# Shaping a minibinder against a putative zinc-binding protein

The target is a putative zinc-binding protein from Colwelliaceae, and the sequence used here may be just one domain of it. Its binding site consists of two helical stretches and an adjoining loop.

Target sequence: MKNNKPLVFSCSGCSHLATMANDIALTLDSDGIAEMSCISWLMAASDEKIKAKCLGRKVILIEGCGDSCSQDCLIKAGVNIDAHFNISDLGFIARSASDGSLQENSIAMAHVYAELSRLGLSTT

The starting design is a three-helix minibinder of 85 residues: MSLAERLIRYLARLMQRRLNRLERRVKRRKPKIARRVERLVKRAERKLRRIRKRFAKSGNSSKIFRAMASMEDLVEAAERFLRDV

In silico complex, binder last:
Amino acid sequence: MKNNKPLVFSCSGCSHLATMANDIALTLDSDGIAEMSCISWLMAASDEKIKAKCLGRKVILIEGCGDSCSQDCLIKAGVNIDAHFNISDLGFIARSASDGSLQENSIAMAHVYAELSRLGLSTT
Amino acid sequence: MSLAERLIRYLARLMQRRLNRLERRVKRRKPKIARRVERLVKRAERKLRRIRKRFAKSGNSSKIFRAMASMEDLVEAAERFLRDV
Repeated sequence: MKNNKPLVFSCSGCSHLATMANDIALTLDSDGIAEMSCISWLMAASDEKIKAKCLGRKVILIEGCGDSCSQDCLIKAGVNIDAHFNISDLGFIARSASDGSLQENSIAMAHVYAELSRLGLSTT
Repeated sequence: MSLAERLIRYLARLMQRRLNRLERRVKRRKPKIARRVERLVKRAERKLRRIRKRFAKSGNSSKIFRAMASMEDLVEAAERFLRDV
């Protein structure tokens, strides 16, 4: 069975929170739950291409900090966000480390997967 | 696949990435430093292999998470050592 899987976008940043956001988005893609796409593609693509890519698809955004700049990019492109996660909302303090701890990653991934399941966005 | 199974696979992949990065960093270090880091990395790699085998057999997540925490201690020690030298 082939469905139009949700699209997932993640932010790019320097903190371990951004790394976790990107890793979770990649894992959603690897698990077949969503198709990962790039904010950079979104910024460069024509309105027609963006509309075609998003047509009939739910959109997931995972961000690493509270500034929501990736959210702004999606809104300016006319893309509705069906599930928005900000890793910093989980109480983690940003560090310039490249990776989160196992505990941080466990909490963040479990939260995202549980919430997507509650929203009906993670069916296999 | 359960959430616990997805978490274990995800965390194992992350730990392997950290180990691979350590191995790359140590190749350019003096032999004394390299040997110390390599011992810690090999210990962590053995733990990761055991974790993957145990997960494939039983799926018991609580023991596996504890083993991952132990492995993370070794990786953090190696990362800290490289930063301090």

All structures and binding effects described here are predictions, and none has been measured.

On the target, one helical stretch carries Asp23, Thr27 and Asp31. The other runs from Leu102 through Asn105, Ser106 and Met109 to Tyr113, and is preceded by a loop containing Asp99, Gly100 and Ser101. The binder lays helix 1 across this surface, while its helix 3 meets the target's Leu102. Each variant is built from, and compared with, the best design so far, called the template.

## The loop around the target's Asp99

With arginine in place of the binder's Glu76, the design is predicted to bind better. The glutamate in helix 3 makes no lasting contact, and the arginine only grazes the target's Ser101. Exchanging a negative charge for a positive one plausibly suits the nearby acidic loop. This variant becomes the template.

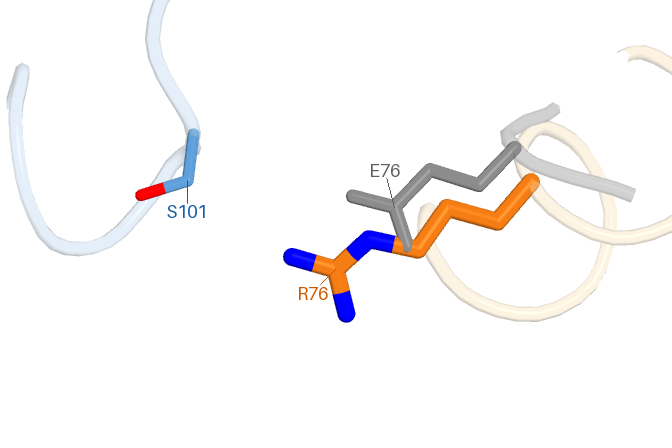
Arginine in place of Glu76 near the target's Ser101, with the old side chain in gray, the new one in orange and the target in blue. Throughout, dashed lines are the polar contacts of just the one model drawn; only those that persist from model to model count as bonds in the text.

Lysine in place of Arg18, in helix 1, is predicted to weaken binding greatly. The arginine rests against the target's Asp99, whereas the lysine variant cannot be placed reliably on the target. Lysine keeps the charge but lacks the flat guanidinium group, which may matter in this template. The change is discarded.

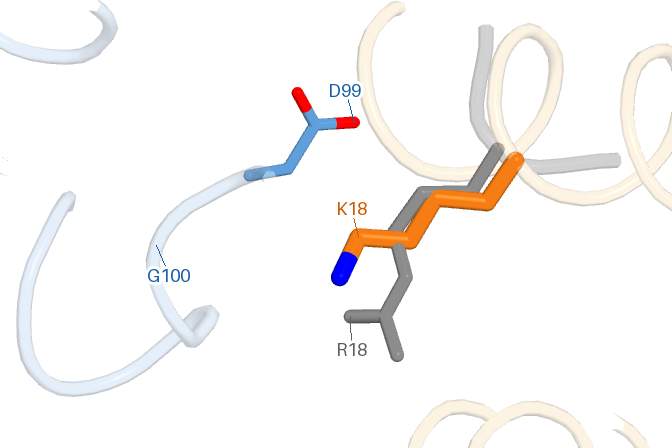
Lysine in place of Arg18, with the target's Asp99 and Gly100.

The next variant has lysine in place of both Leu3 and Arg6, glycine in place of Arg18 and glutamine in place of Glu72. Computed binding goes down sharply, and the template stays. No dependable complex emerges. In the template, Leu3 lies against the target's Ala110 and Tyr113, Arg6 forms a salt bridge with its Asp31, Arg18 touches its Asp99, and Glu72 hydrogen-bonds to its Leu102 backbone. Any of these could be disturbed.

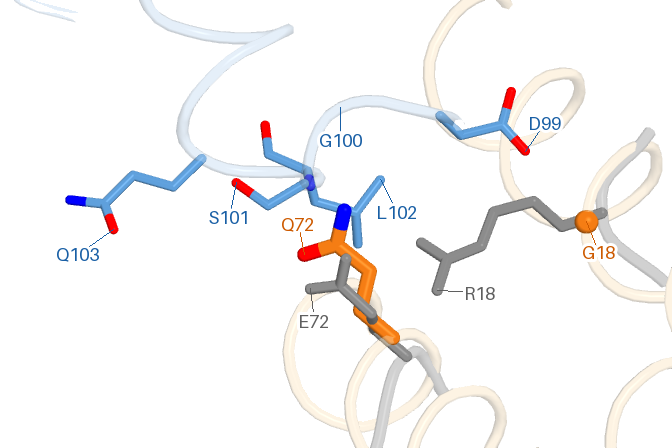
Glutamine in place of Glu72 and glycine in place of Arg18, overlaid on the template's pose beside target residues Asp99 to Gln103.

## The helical face and the target's Leu102

With tyrosine in place of Leu7, phenylalanine in place of Leu11, histidine in place of Arg13 and leucine in place of Glu72, predicted affinity falls steeply. The binding mode becomes uncertain, and the variant is dropped. The two original leucines sit against the target helix around Ser106, where rings may be too bulky. The hydrogen bonds from Arg13 to the target's Thr27 and from Glu72 to its backbone are also at stake.

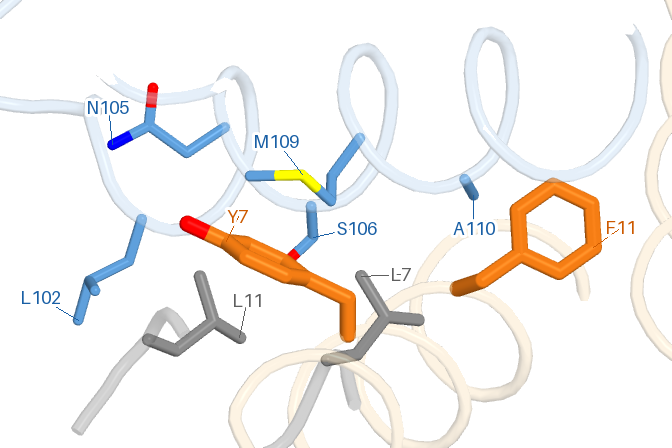
Tyrosine in place of Leu7 and phenylalanine in place of Leu11, facing the target's Leu102, Asn105, Ser106, Met109 and Ala110.

A variant with phenylalanine in place of both Tyr10 and Met15, lysine in place of Arg18 and aspartate in place of Asn60 is predicted to bind worse. Phe10 keeps the tyrosine's packing but lacks the hydroxyl that bonds to the target's Asn105. Phe15 still meets the target's Leu102, Lys18 bonds to its Asp99 and Gly100, and Asp60 stays clear of it. The binder's Leu3 and Leu7 lose touch with target Ala110 and Ser106, respectively, but no single cause stands out. The template is retained.

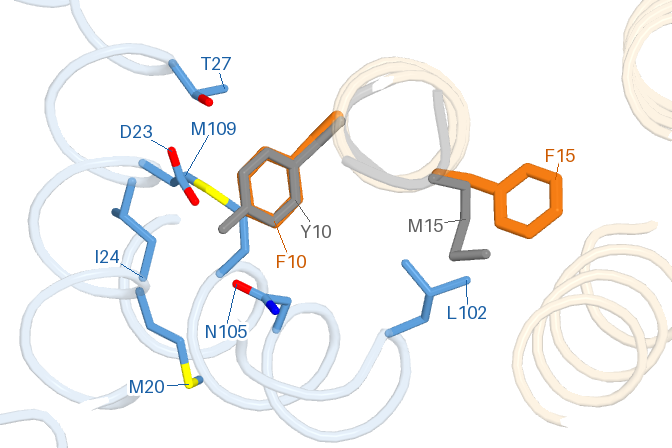
Phenylalanine in place of Tyr10 and Met15, with target residues including Asp23, Thr27, Leu102, Asn105 and Met109.

Combining phenylalanine in place of Tyr10, lysine in place of Arg18, phenylalanine in place of Ala69 and aspartate in place of Glu72 is predicted to strengthen binding. Phe10 again packs without the hydrogen bond, and Lys18 bonds to the target's Gly100 backbone. Where Ala69 only skims the target's Leu102, Phe69 covers Leu102, Gln103 and Ser106, while Asp72 preserves the backbone bond to Leu102. The added nonpolar packing is a plausible source of the gain, though it is not tested alone. Lys18, predicted to be harmful by itself, evidently depends on its context. All four changes enter the template.

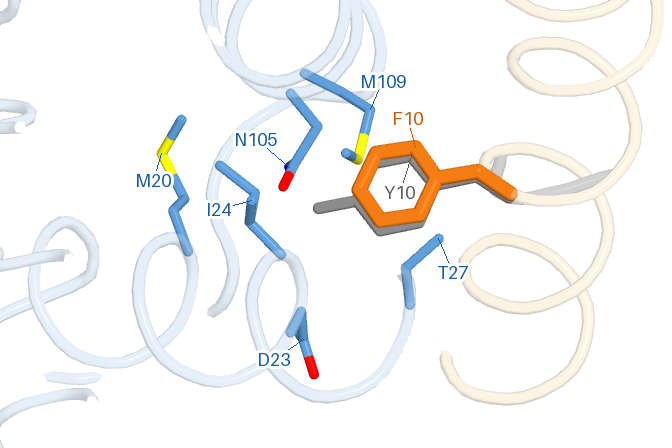
Phenylalanine in place of Tyr10 among the target's Met20, Asp23, Ile24, Thr27, Asn105 and Met109.

Isoleucine in place of Phe10, serine in place of Arg13 and phenylalanine in place of Arg21 are together predicted to be strongly deleterious. Ile10 keeps the target's Thr27 and Met109 but no longer reaches its Asp23 or Asn105. Ser13 loses the hydrogen bond to Thr27, and Phe21 gives up a salt bridge to Asp99. A new bridge from the binder's Arg76 to Asp99 apparently cannot compensate, and the template stands.

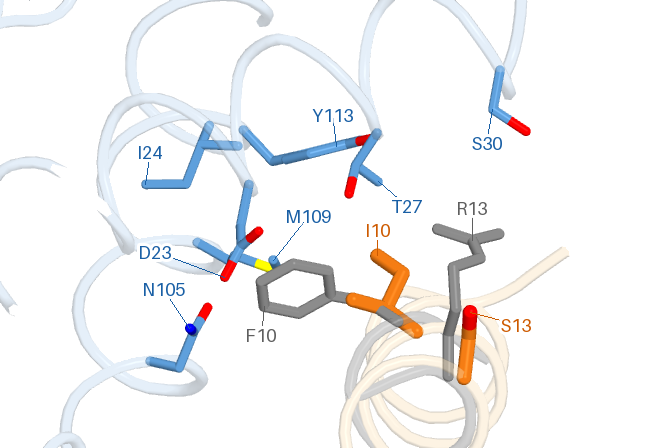
Isoleucine in place of Phe10 and serine in place of Arg13, with target residues including Asp23, Thr27, Asn105 and Met109.

With histidine in place of Leu7, leucine in place of Phe10 and glycine in place of Arg13, computed binding goes down a long way. The model finds no convincing arrangement, and the variant is set aside. Histidine brings polarity to a position facing the target's Met109 and Ala110, leucine offers less surface than a ring, and glycine removes the bond to Thr27 and favors helices poorly. Each could contribute.

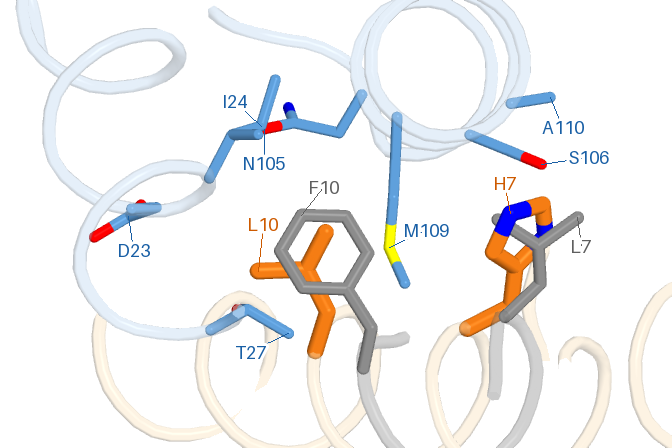
Leucine in place of Phe10 and histidine in place of Leu7, with target residues including Thr27, Asn105, Met109 and Ala110.

Another variant carries glutamate in place of Phe10, arginine in place of Met15, proline in place of Lys18 and serine in place of Asp72. It is predicted to bind far worse and is not kept. Its position on the target is unresolved, but the chemistry suggests reasons. Glu10 would face the like-charged target Asp23, Arg15 would put charge against the nonpolar Leu102, and proline would disrupt helix 1. Serine may also fail to keep the bond that Asp72 makes to the target backbone.

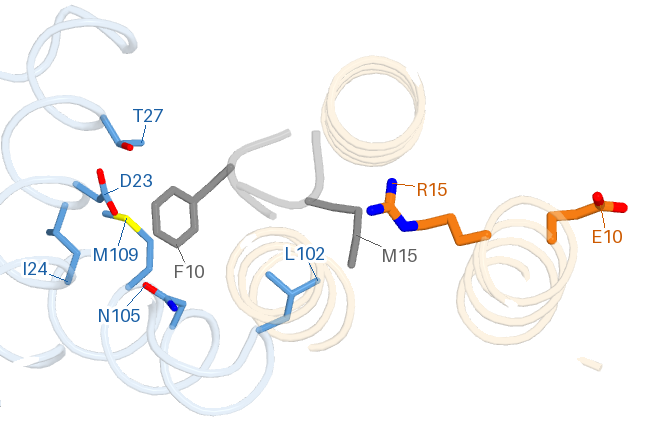
Glutamate in place of Phe10 and arginine in place of Met15, overlaid on the template's pose near target residues including Asp23, Leu102 and Met109.

## Along helix 1

With phenylalanine in place of both Ile8 and Met15, valine in place of Arg25 and glutamine in place of Glu45, predicted affinity rises. Only position 15 touches the target, where the ring takes over the methionine's contact with Leu102. Phe15 also appears in an earlier variant predicted to bind worse, and some contacts disappear here, including the salt bridge from the binder's Arg17 to the target's Asp99. The contacts therefore leave the gain unexplained. This variant is the new template.

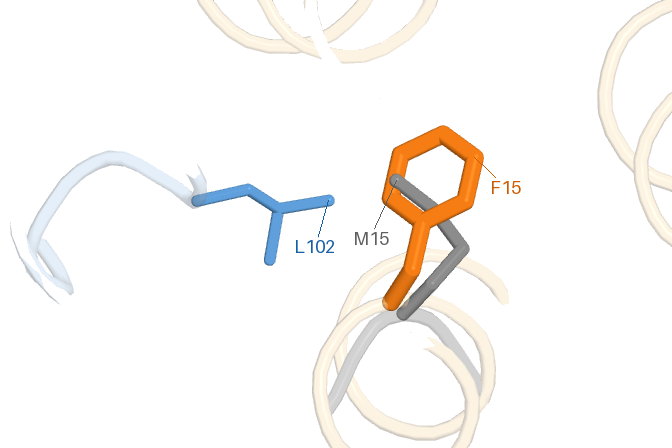
Phenylalanine in place of Met15 beside the target's Leu102.

Valine in place of Leu3, proline in place of Lys30 and alanine in place of Arg54 are jointly predicted to be beneficial. Val3 rests on the target's Tyr113 just as the leucine does, and the other two positions make no steady contact. An effect on the binder's own fold is possible, but the interface shows no clear cause. All three changes are carried forward.

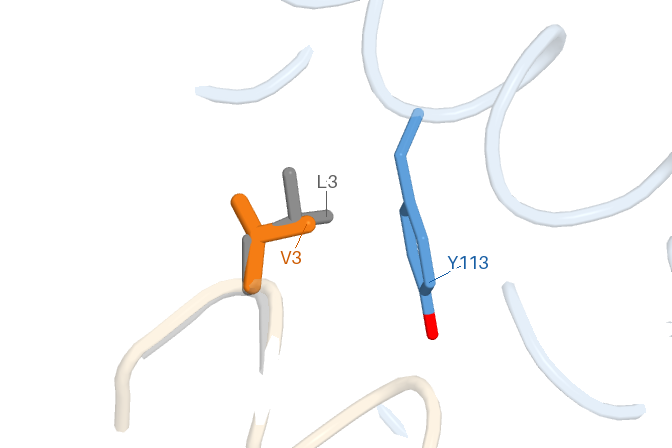
Valine in place of Leu3 beside the target's Tyr113.

Tyrosine in place of each of Phe10, Arg13 and Leu14, with phenylalanine in place of Met68, is predicted to weaken binding severely. Tyr10 restores the hydrogen bond to the target's Asn105 but loses Ile24. Tyr13 gives up the bond to Thr27 and merely brushes Asp23, while Tyr14 leaves Asp23 for Gly100 and Leu102. Phe68 keeps the methionine's contact with the target's Leu102, but the binder's Phe15 loses its own, which suggests crowding. The template is unchanged.

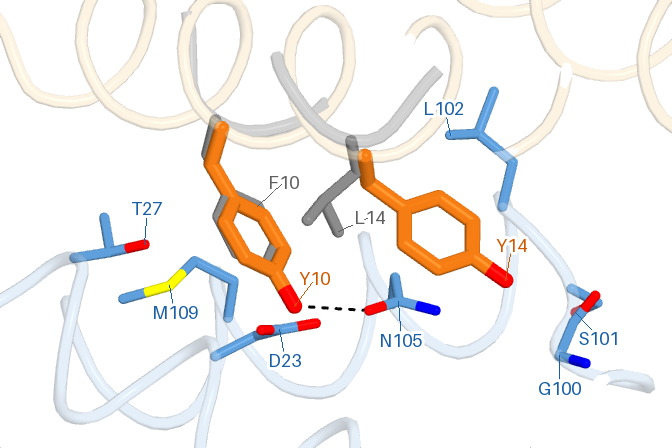
Tyrosine in place of Phe10 and Leu14, with target residues including Asp23, Gly100, Leu102 and Asn105.

With only tyrosine in place of Leu14, the design is predicted to bind worse, and the leucine is retained. The tyrosine again bonds to the target's Gly100 backbone and touches Leu102 and Asn105, abandoning the leucine's contact with Asp23. The new hydrogen bond seemingly does not repay the altered fit. This loss is smaller than the preceding one, so the other changes in that variant probably add harm of their own.

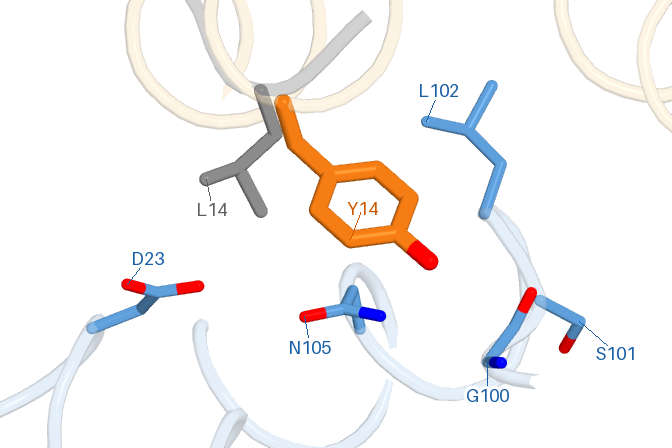
Tyrosine in place of Leu14, with the target's Asp23, Gly100, Ser101, Leu102 and Asn105.

## The rim and the outer surface

A variant with methionine in place of Val3, arginine in place of Lys27, aspartate in place of Asn60 and arginine in place of Leu74 is predicted to be neutral. Met3 reaches the target's Met109 as well as Tyr113, but the binder's Arg6 loses a hydrogen bond to the target's Asp31 backbone, so the effects may cancel. The other changed positions do not engage the target, and the template stays.

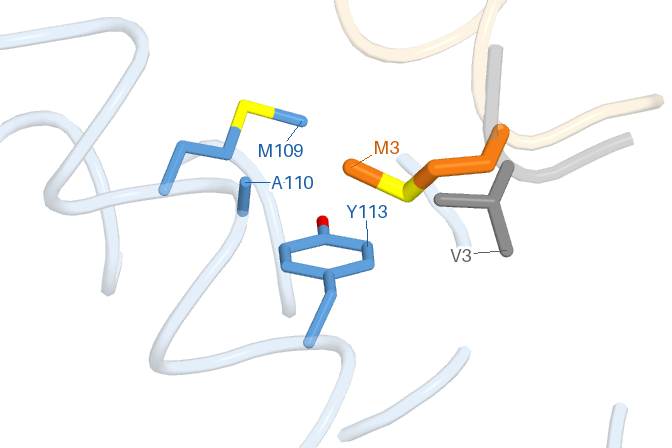
Methionine in place of Val3 near the target's Met109, Ala110 and Tyr113.

With glycine in place of Ser58, proline in place of Ser62, alanine in place of Ser70 and glutamine in place of Glu79, computed binding holds about level. Only position 79 approaches the target, grazing Ser98 with either side chain, which fits the lack of effect. These changes are not adopted.

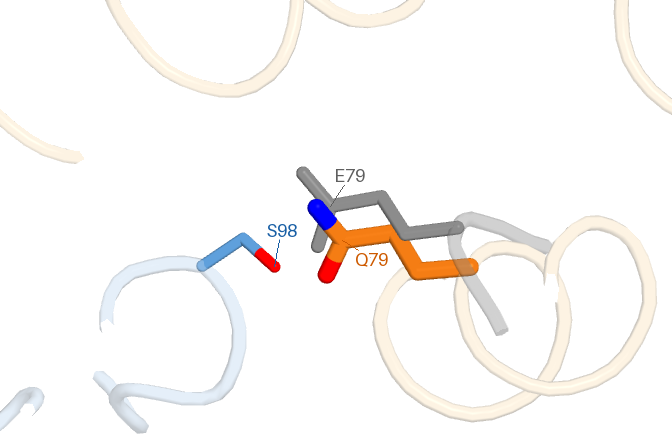
Glutamine in place of Glu79 near the target's Ser98.

Arginine in place of Ala56 leaves predicted affinity essentially unchanged. Neither residue at this helix 2 position makes steady contact with the target, and the template keeps its alanine.

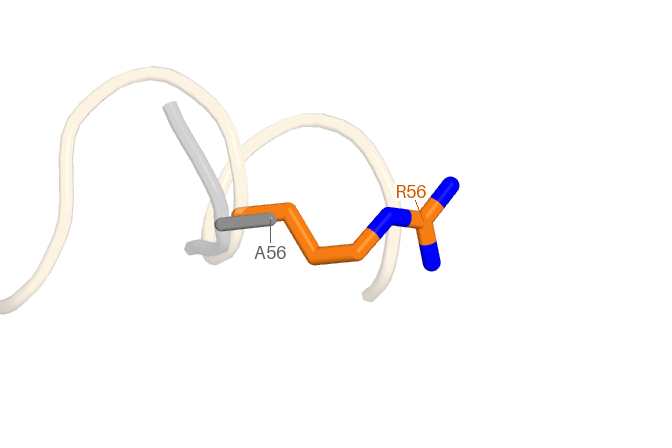
Arginine in place of Ala56, with no target residue close enough to show.

## What the target asks of a binder

The best design is the template that gained Val3, Pro30 and Ala54. It is predicted to bind far better than the starting design, and its interface is modelled with confidence.

Final sequence: MSVAERLFRFLARLFQRKLNRLERVVKRRPPKIARRVERLVKRAQRKLRRIRKAFAKSGNSSKIFRAMFSMDDLVRAAERFLRDV

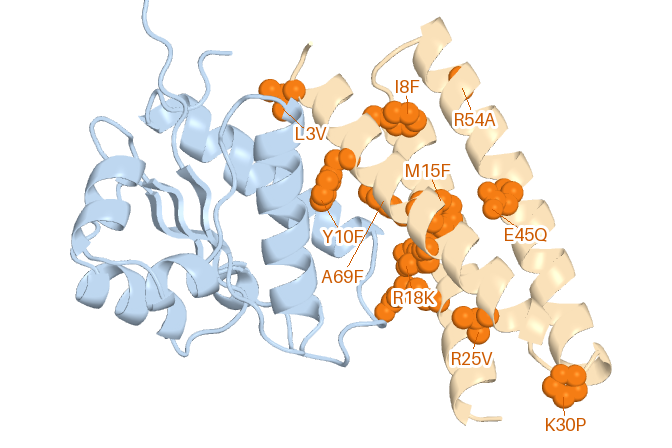
The final complex, with the target in pale blue, the binder in pale orange and side chains that differ from the start as orange spheres.

The predictions favor a largely nonpolar face on the binder's helix 1. An aromatic ring at position 10 spans the target's Asp23, Ile24, Thr27, Asn105 and Met109, and it does not need a hydroxyl. Leucines at 7, 11 and 14 flank it, while a modest nonpolar residue at 3 meets the target's Tyr113. The binder's Phe15, Met68 and Phe69 surround the target's Leu102, whose backbone bonds to an acidic side chain at 72.

Around this core, the predictions favor positive side chains. The binder's Arg6 pairs with the target's Asp31, Arg17 with Asp23, and Arg76 and Arg83 with Asp99, although Arg76 also lies near the target's like-charged Arg95. Arg13 hydrogen-bonds to the target's Thr27, and Lys18 to its Gly100 backbone, though the preferred residue at 18 depends on the rest of the design.

The predictions disfavor tyrosine at 14. Less certainly, because these changes come in groups, they also argue against removing the ring at 10, replacing Arg13, adding rings at 7 or 11, and putting charge into the nonpolar face or proline into the middle of helix 1.